# Mutating a minibinder against a DegT/DnrJ/EryC1/StrS family aminotransferase

The target was a DegT/DnrJ/EryC1/StrS family aminotransferase.

Target sequence: MEKIPVFAPHIHIDTLKHLTDALNIGWLGMGAITKEFEERIATFLGLDNRYVVATNTGTSALHLALRVAGIGPGDEVITPSFNYVADHQAIRMTGANVVMCDIRDDNLGIDCEKAELLITEKTKVIIPLHFAGIPCDQTGVYQLAEKYGLRVIEDAMHAFGTTINKRKMGSYGDITCFSFDPVKIITSIDGGCVVVNSLEEVQRLHRMRLLGVDKDTTERYKNQVRHVFLET

Starting binder sequence: SPPFTEFQLQKIALEAFMAIIDMEAEGADEEGERNIEAAARFLQRVNSVIRNGEEATADDIRRMLDEAGVSEDFRRRIEAVIRKFQ

Co-folded model of the target and the binder:
């Protein structure tokens, strides 16, 4: 009786071969336009030692950002209680638990004093939302992240091009997610991106894109976001 | 003149997309909103050509610009890309 490898769904030699083939064939072969897009977005944002990775949608940007931050089952992610359904879905797709935090009245962003009370040893990520392009309390969020060793994933899906203190949103911070889908400004473009601080994270995002993680997220999310903002 | 390759069509689409981003960043008054909508209609047409594997010549792209009613600034931007391929 032959044993079937239990480890086939994990990272096996075949997965490493696919990553190696992508590097050798030239990720650039299909992606020359994608690379130019990423570079032009980086230039538009005025990035310095921060990198853009394009995704199929804003929702897949958030899901991939959570994965690159190492989020998985048993982890907790703090997100504002008033948020887009897609954010909760992206967290759940990793197997992590959503921890909802009350918002402030003045900007509808996460209340950092209340978020602090929710932090536990399982808390790995806080996701502030720039709701409708209105900046949240970024200073408070990053102070919490520094104090407790959290990653910050800024949901800036509706804030691309927003400037805070003469700096474009996404040009600073930890991880920033943008959306270019039709609910924002352009009905003909589905897409998003993740802005990260390290080439190692870029490579991890590229591998997830190659493995189809981006596509699976997009298919699960599509009908919810389009319904909220666009009329047929 | 021969049809554009898929890569050339993608370059045209990317330029249209970046032009829309630039117009959005400038802030939109009523005229600006009309210009963004026209540019978006053009981009939709080019994306449709790419997705369907259809062919488009420079004259076809110019016709799409006309039909969308794009601003003169946007037209000049797209024409600059077209001329690089001619």
């Amino acid at each position: 009786m032959e044993k079937i490898p239990v480890f086939a769904p994990h990272i096996h030699i075949d997965t490493l071969k696919h990553l190696t083939d992508a590097l050798n064939i030239g990720w650039l072969g299909m992606g020359a336009i994608t690379k130019e897009f990423e570079e032009r977005i980086a230039t538009f944002l005025g990035l310095d030692n921060r990198y853009v990775v394009a995704t199929n949608t804003g929702t897949s940007a958030l899901h991939l950002a959570l994965r690159v931050a190492g989020i998985g089952p048993g982890d907790e992610v703090i997100t504002p209680s008033f948020n887009y359904v897609a954010d909760h879905q992206a967290i759940r797709m990793t197997g992590a638990n959503v921890v909802m935090c009350d918002i402030r009245d003045d900007n509808l962003g996460i209340d950092c004093e209340k978020a602090e009370l929710l932090i536990t040893e399982k808390t790995k990520v806080i996701i502030p939302l720039h709701f409708a392009g209105i900046p949240c309390d970024q200073t408070g969020v990053y102070q919490l992240a520094e104090k407790y060793g959290l990653r910050v994933i800024e949901d800036a899906m509706h804030a691309f091009g927003t400037t805070i203190n003469k700096r474009k949103m996404g040009s600073y911070g930890d991880i920033t997610c943008f959306s270019f889908d039709p609910v924002k400004i352009i009905t003909s473009i589905d897409g998003g991106c993740v802005v990260v601080n390290s080439l190692e994270e870029v490579q991890r995002l590229h591998r997830m894109r190659l493995l189809g993680v981006d596509k699976d997220t997009t298919e699960r999310y599509k009908n919810q976001v389009r319904h909220v903002f666009l009329e047929t | 003149s021969p049809p554009f390759t898929e890569f050339q069509l993608q370059k045209i689409a990317l330029e249209a997309f970046m032009a829309i981003i630039d117009m959005e960043a400038e802030g939109a008054d009523e005229e600006g909103e009309r210009n963004i909508e026209a540019a978006a209609r053009f981009l939709q047409r080019v994306n449709s050509v790419i997705r369907n594997g259809e062919e488009a010549t420079a004259d076809d792209i110019r016709r799409m610009l006309d039909e969308a009613g794009v601003s003169e600034d946007f037209r000049r931007r797209i024409e600059a890309v077209i001329r690089k391929f001619q």

However plausible, all structures and binding effects described here were computed, not measured.

## Candidate 1: L14H

With L14H in place, predicted binding fell sharply, and the starting design remained the running best. L14, in the binder's first helix, had rested against target E36 and F37. With histidine there, the binder could not be placed reliably on the target. A polar ring was probably a poor substitute for an aliphatic side chain beside a phenylalanine.

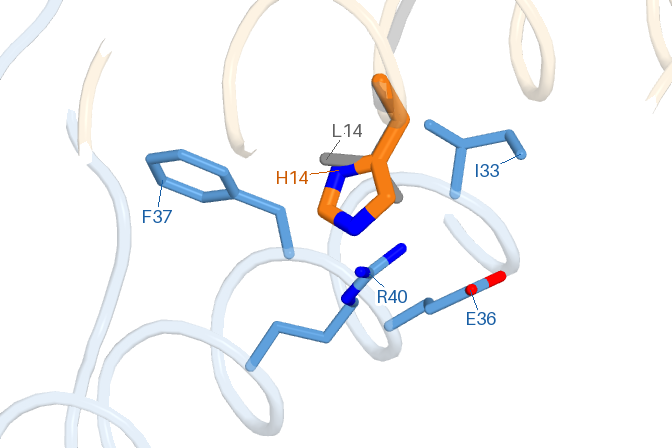
L14H laid onto the earlier pose, with the old side chain in gray, the new one in orange and target I33, E36, F37 and R40 in blue. Dashes in these pictures mark polar contacts in a single prediction; the text follows the consensus of the predictions, so the two can differ.

## Candidate 2: D22G

The D22G mutation boosted predicted affinity for the target and became part of the running best. At this first-helix position, aspartate and glycine both only grazed target F44. The binder shifted, and its F17 lost contact with target I186. These contacts did not explain the gain, though removing a short, charged side chain near an aromatic ring may have helped.

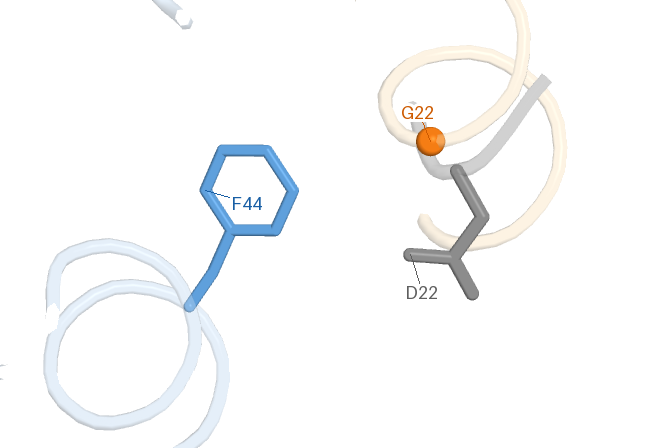
D22G beside target F44.

## Candidate 3: A25V

The A25V variant was predicted to be less able to bind than the running best and was dropped. Alanine in the first helix had touched target F44, and valine kept that contact while also reaching target G161. The extra contact brought no benefit, perhaps because a β-branched side chain crowded the site or suited the helix less well.

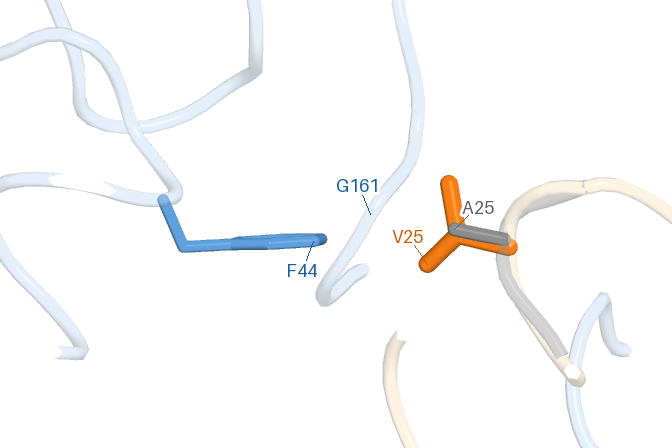
A25V with target F44 and G161, the old binder laid onto the new pose.

## Candidate 4: L14K

Computed against the running best, L14K was strongly negative for binding and was discarded. In the running best, the first-helix leucine lay against target I33, E36 and F37, whereas the lysine variant had no dependable binding arrangement. Lysine can pair with a glutamate such as target E36, but the cost of burying a charge among nonpolar groups probably outweighed any attraction.

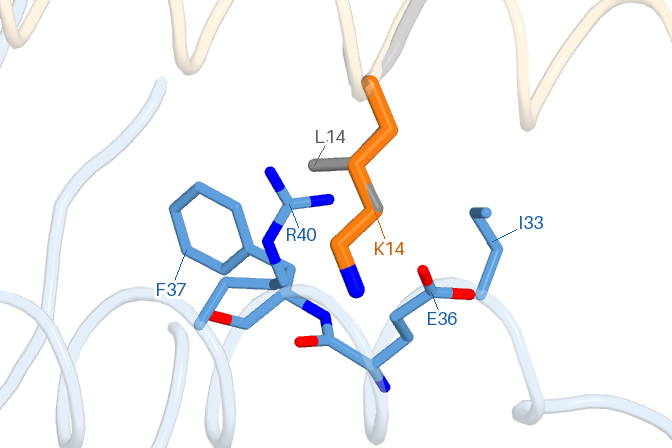
L14K laid onto the earlier pose, with target I33, E36, F37 and R40.

## Candidate 5: L14R

Under L14R, modelled affinity moved steeply downward, leaving the running best unchanged. Leucine's contacts with target I33, E36 and F37 again gave way to an uncertain placement of the binder. Arginine, like lysine and histidine, brought polar nitrogen atoms into a spot that appeared to need a hydrophobic side chain.

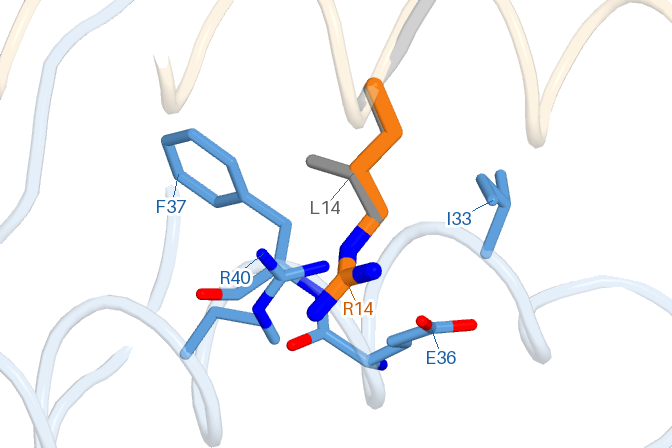
L14R laid onto the earlier pose, near target I33, E36, F37 and R40.

## Candidate 6: M18V

The M18V variant, in short, was expected to bind far worse than the running best and was not kept. Methionine in the first helix had reached target R40 and I41, but valine touched only R40. The binder also moved, and its K11 stopped packing against target E36. Valine was probably too short to fill the space that methionine had occupied.

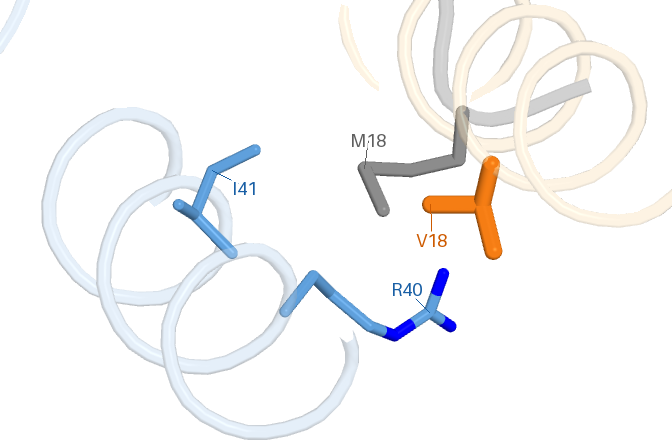
M18V with target R40 and I41.

## Candidate 7: M18I

With M18I in place, predicted binding fell below that of the running best, so methionine stayed. Isoleucine, like valine, kept the contact with target R40 and missed target I41, although the penalty was smaller. Both replacements were hydrophobic, which suggested that this position also needed the reach of a long, unbranched chain.

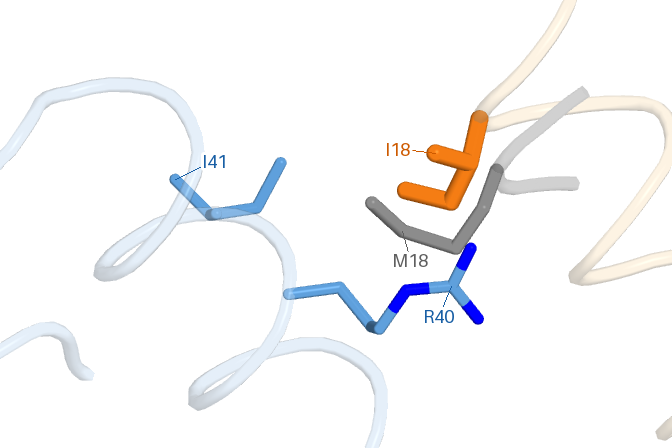
M18I with target R40 and I41.

## Candidate 8: G22E

The G22E mutation raised computed affinity and gave the new running best. Glutamate settled against target F44, which glycine had only brushed. As the binder repositioned, its M18 gained a contact with target F37 and its A25 gained one with target F160.

Negative charge alone was therefore unlikely to have been the original aspartate's drawback. Glutamate's extra methylene may have let it lie along the ring while holding the carboxylate farther out.

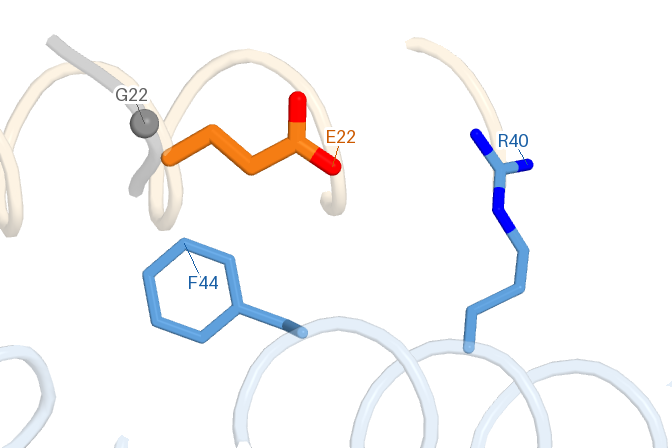
G22E with target R40 and F44.

## Candidate 9: L14R

The L14R variant, now built on the design carrying E22, was predicted to be far less able to bind and was dropped. Leucine had still been in contact with target I33, E36 and F37, and arginine again left the complex without a trustworthy geometry. The change farther along the first helix had not made this site tolerant of arginine.

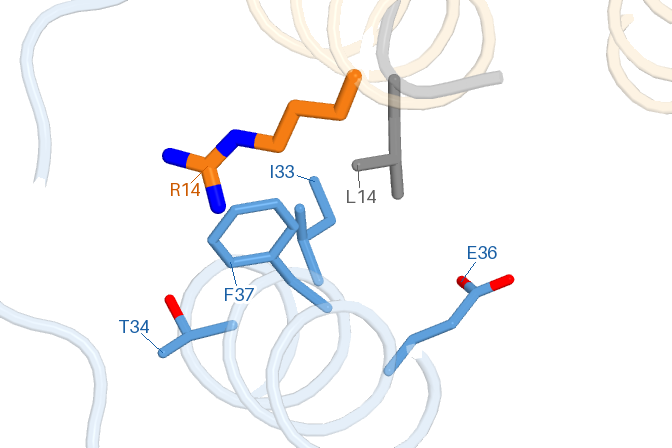
L14R with target I33, T34, E36 and F37.

## Candidate 10: Q10M

Computed against the running best, Q10M came out negative for binding and was set aside. Glutamine in the first helix had touched target M30 and I33. Methionine touched only I33, and the binder sat differently. Greater hydrophobicity apparently could not make up for a poorer fit, even beside nonpolar target residues.

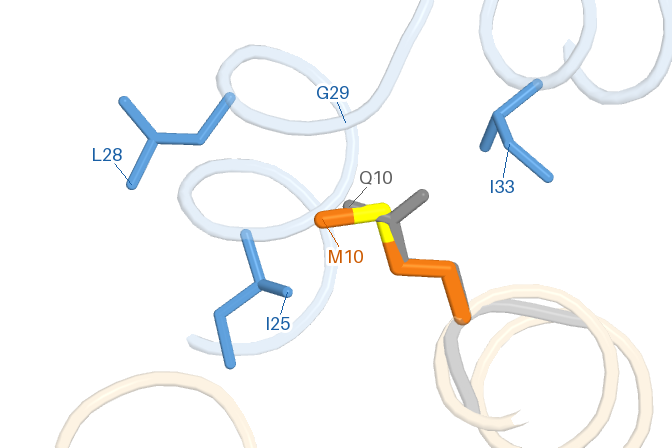
Q10M with target I25, L28, G29 and I33, the old binder laid onto the new pose.

## Candidate 11: N47H

Under N47H, predicted affinity moved upward, and H47 joined E22 in the running best. Asparagine in the second helix had made no consistent contact with the target, whereas histidine lay against target W27 and I189. Binder I20 also gained a contact with target V183. The flat imidazole ring probably offered the tryptophan and isoleucine a broader surface than the small amide had.

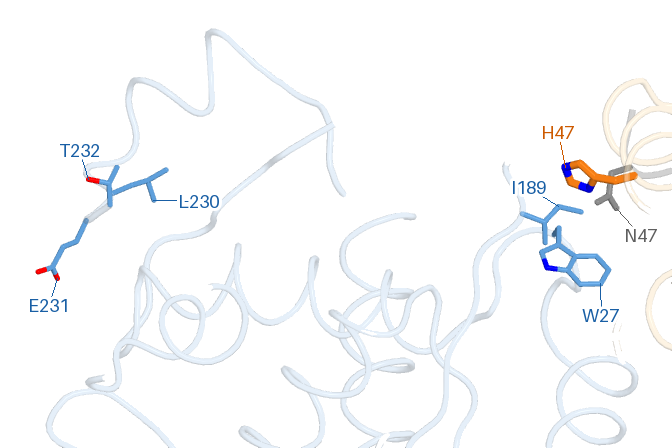
N47H with target W27, I189, L230, E231 and T232.

## Candidate 12: L43K

For the L43K variant, the prediction was much weaker binding than the running best, so leucine was retained. This second-helix leucine had shared target W27 and I189 with binder H47, but lysine met target I186 instead. The binder shifted, its F17 and H47 both came away from target W27, and its Q44 left target T187. A charge here seemed to disrupt the whole cluster around the tryptophan.

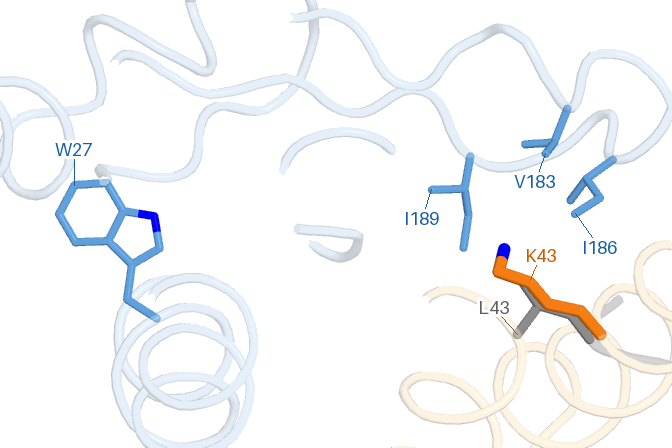
L43K with target W27, V183, I186 and I189.

## Candidate 13: A25S

With A25S in place, modelled binding dropped far below the running best, and the mutation was rejected. Alanine had by then been touching target F44 and F160, while serine kept only F44. Binder L14 also lost target I33. A hydroxyl was probably unwelcome beside these aromatic rings. Taken with A25V, this suggested that the first-helix site favored a side chain both small and nonpolar.

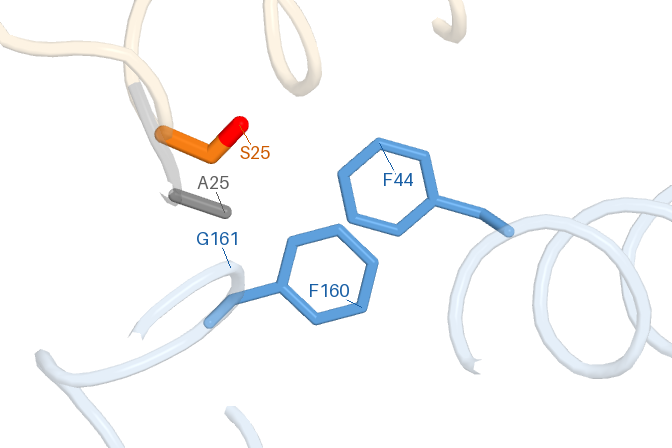
A25S with target F44, F160 and G161.

## Candidate 14: E24L

The E24L mutation compromised predicted affinity and did not enter the running best. Both side chains touched target P182 from the first helix. Elsewhere, binder L43 gained target T187, but binder L14 lost target I33 and binder A25 lost target F160. Leucine found no new partner of its own, and the losses along its helix may have accounted for the decline.

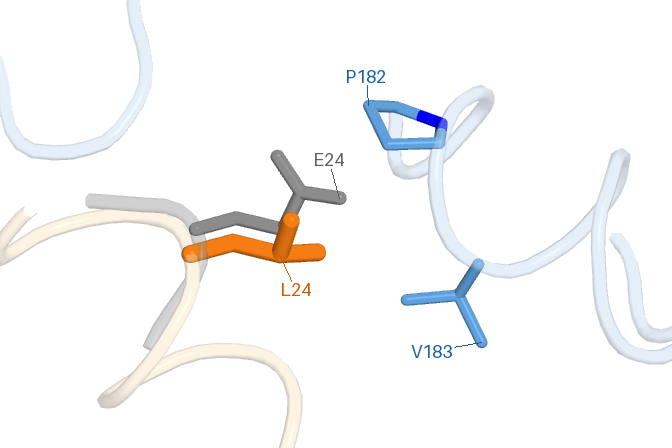
E24L with target P182 and V183.

## Candidate 15: E15Q

The E15Q variant was expected to be much less able to bind than the running best and was discarded. Glutamate in the first helix had formed a salt bridge with target R40, which glutamine reduced to a hydrogen bond. Binder A25 also lost target F160. Because glutamate and glutamine are nearly the same size, the result pointed to the negative charge as the important feature.

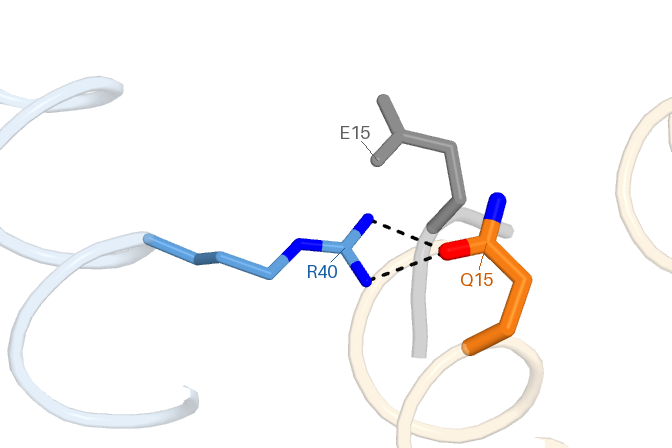
E15Q with target R40.

## Candidate 16: A40R

Compared with the running best, A40R was computed to be negative for binding and was not carried forward. The second-helix alanine had sat against target I186, whereas arginine reached target V183. The binder moved, losing packing between its K11 and target E36, its L14 and target I33, and its F17 and target W27. The bulky, charged side chain may have nudged the first helix out of position.

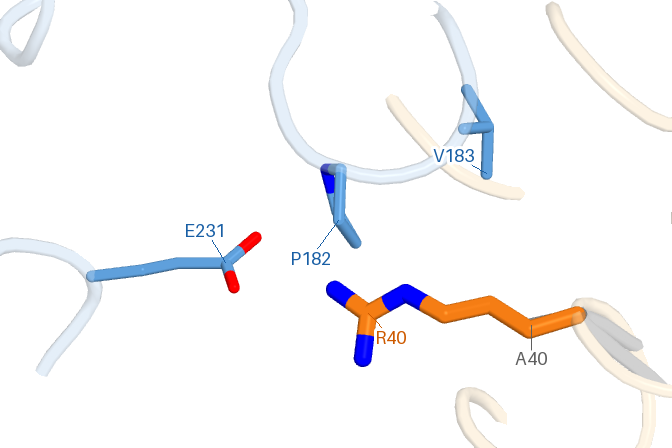
A40R with target P182, V183 and E231, the old binder laid onto the new pose.

## Candidate 17: R41A

Under R41A, predicted affinity moved downward, and the running best stood. Neither residue at this second-helix position touched the target consistently. Even so, packing was lost between binder K11 and target E36, binder F17 and target W27, and binder Q44 and target T187. Direct contacts offered no explanation, although arginine may have helped maintain the binder's own shape.

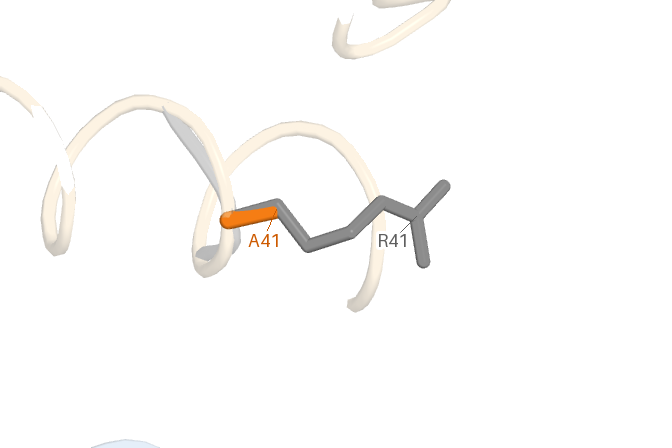
R41A with the old binder laid onto the new pose and no target residue close enough to draw.

## Candidate 18: I21M

The I21M variant was predicted to bind far worse than the running best and was dropped. Isoleucine in the first helix had rested on target F160 and F180, and methionine kept both while adding target V183. However, the binder shifted, separating its L14 from target I33, its F17 from target W27 and its A25 from target F160. The longer chain seemed to gain its contact at the expense of the overall fit.

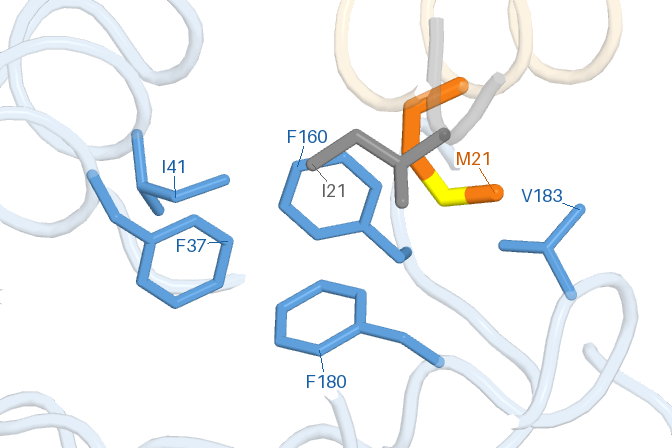
I21M with target F37, I41, F160, F180 and V183.

## The final design: D22E and N47H

Candidate 11 was the best overall and was predicted to bind far better than the starting design. It carried D22E, reached by way of glycine, and N47H, and its interface was modelled with confidence.

Final binder sequence: SPPFTEFQLQKIALEAFMAIIEMEAEGADEEGERNIEAAARFLQRVHSVIRNGEEATADDIRRMLDEAGVSEDFRRRIEAVIRKFQ

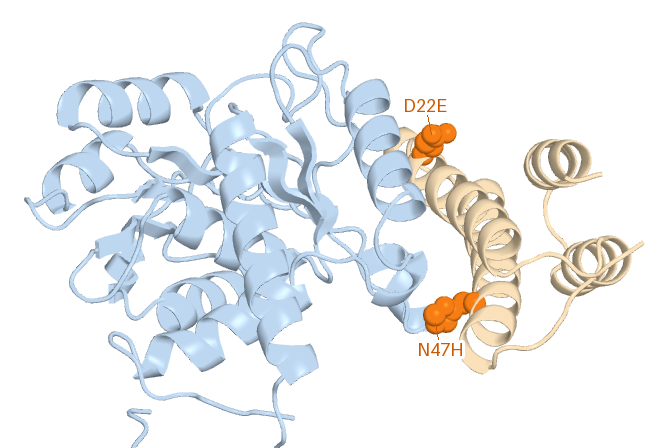
The final complex, with the target in pale blue, the binder in pale orange and the side chains changed by D22E and N47H as orange spheres.

## What this target wants from a binder

The predictions favored a first helix with a closely fitted hydrophobic face. Binder L14 lay against target L28, I33, E36 and F37, and aromatic binder F17 met target W27, F37 and F180. The favored side chains farther along were a long methionine at 18 for target F37, R40 and I41, a compact isoleucine at 21 for target F160 and F180, and a small alanine at 25 for target F44 and F160.

Around that face, the predictions favored glutamine at binder position 10, a negative charge at 15 to pair with target R40, and glutamate at 22 against target F44. On the second helix, they favored leucine at 43 and histidine at 47 against target W27 and I189, with alanine at 40 beside target I186.

They argued against polar or charged replacements at binder positions 14, 25 and 43, β-branched ones at 18 and 25, and long ones at 21 and 40. Added hydrophobicity at 10 or 24 and removal of binder R41 also lowered predicted binding, so a mutation was best judged by its effect on the whole interface.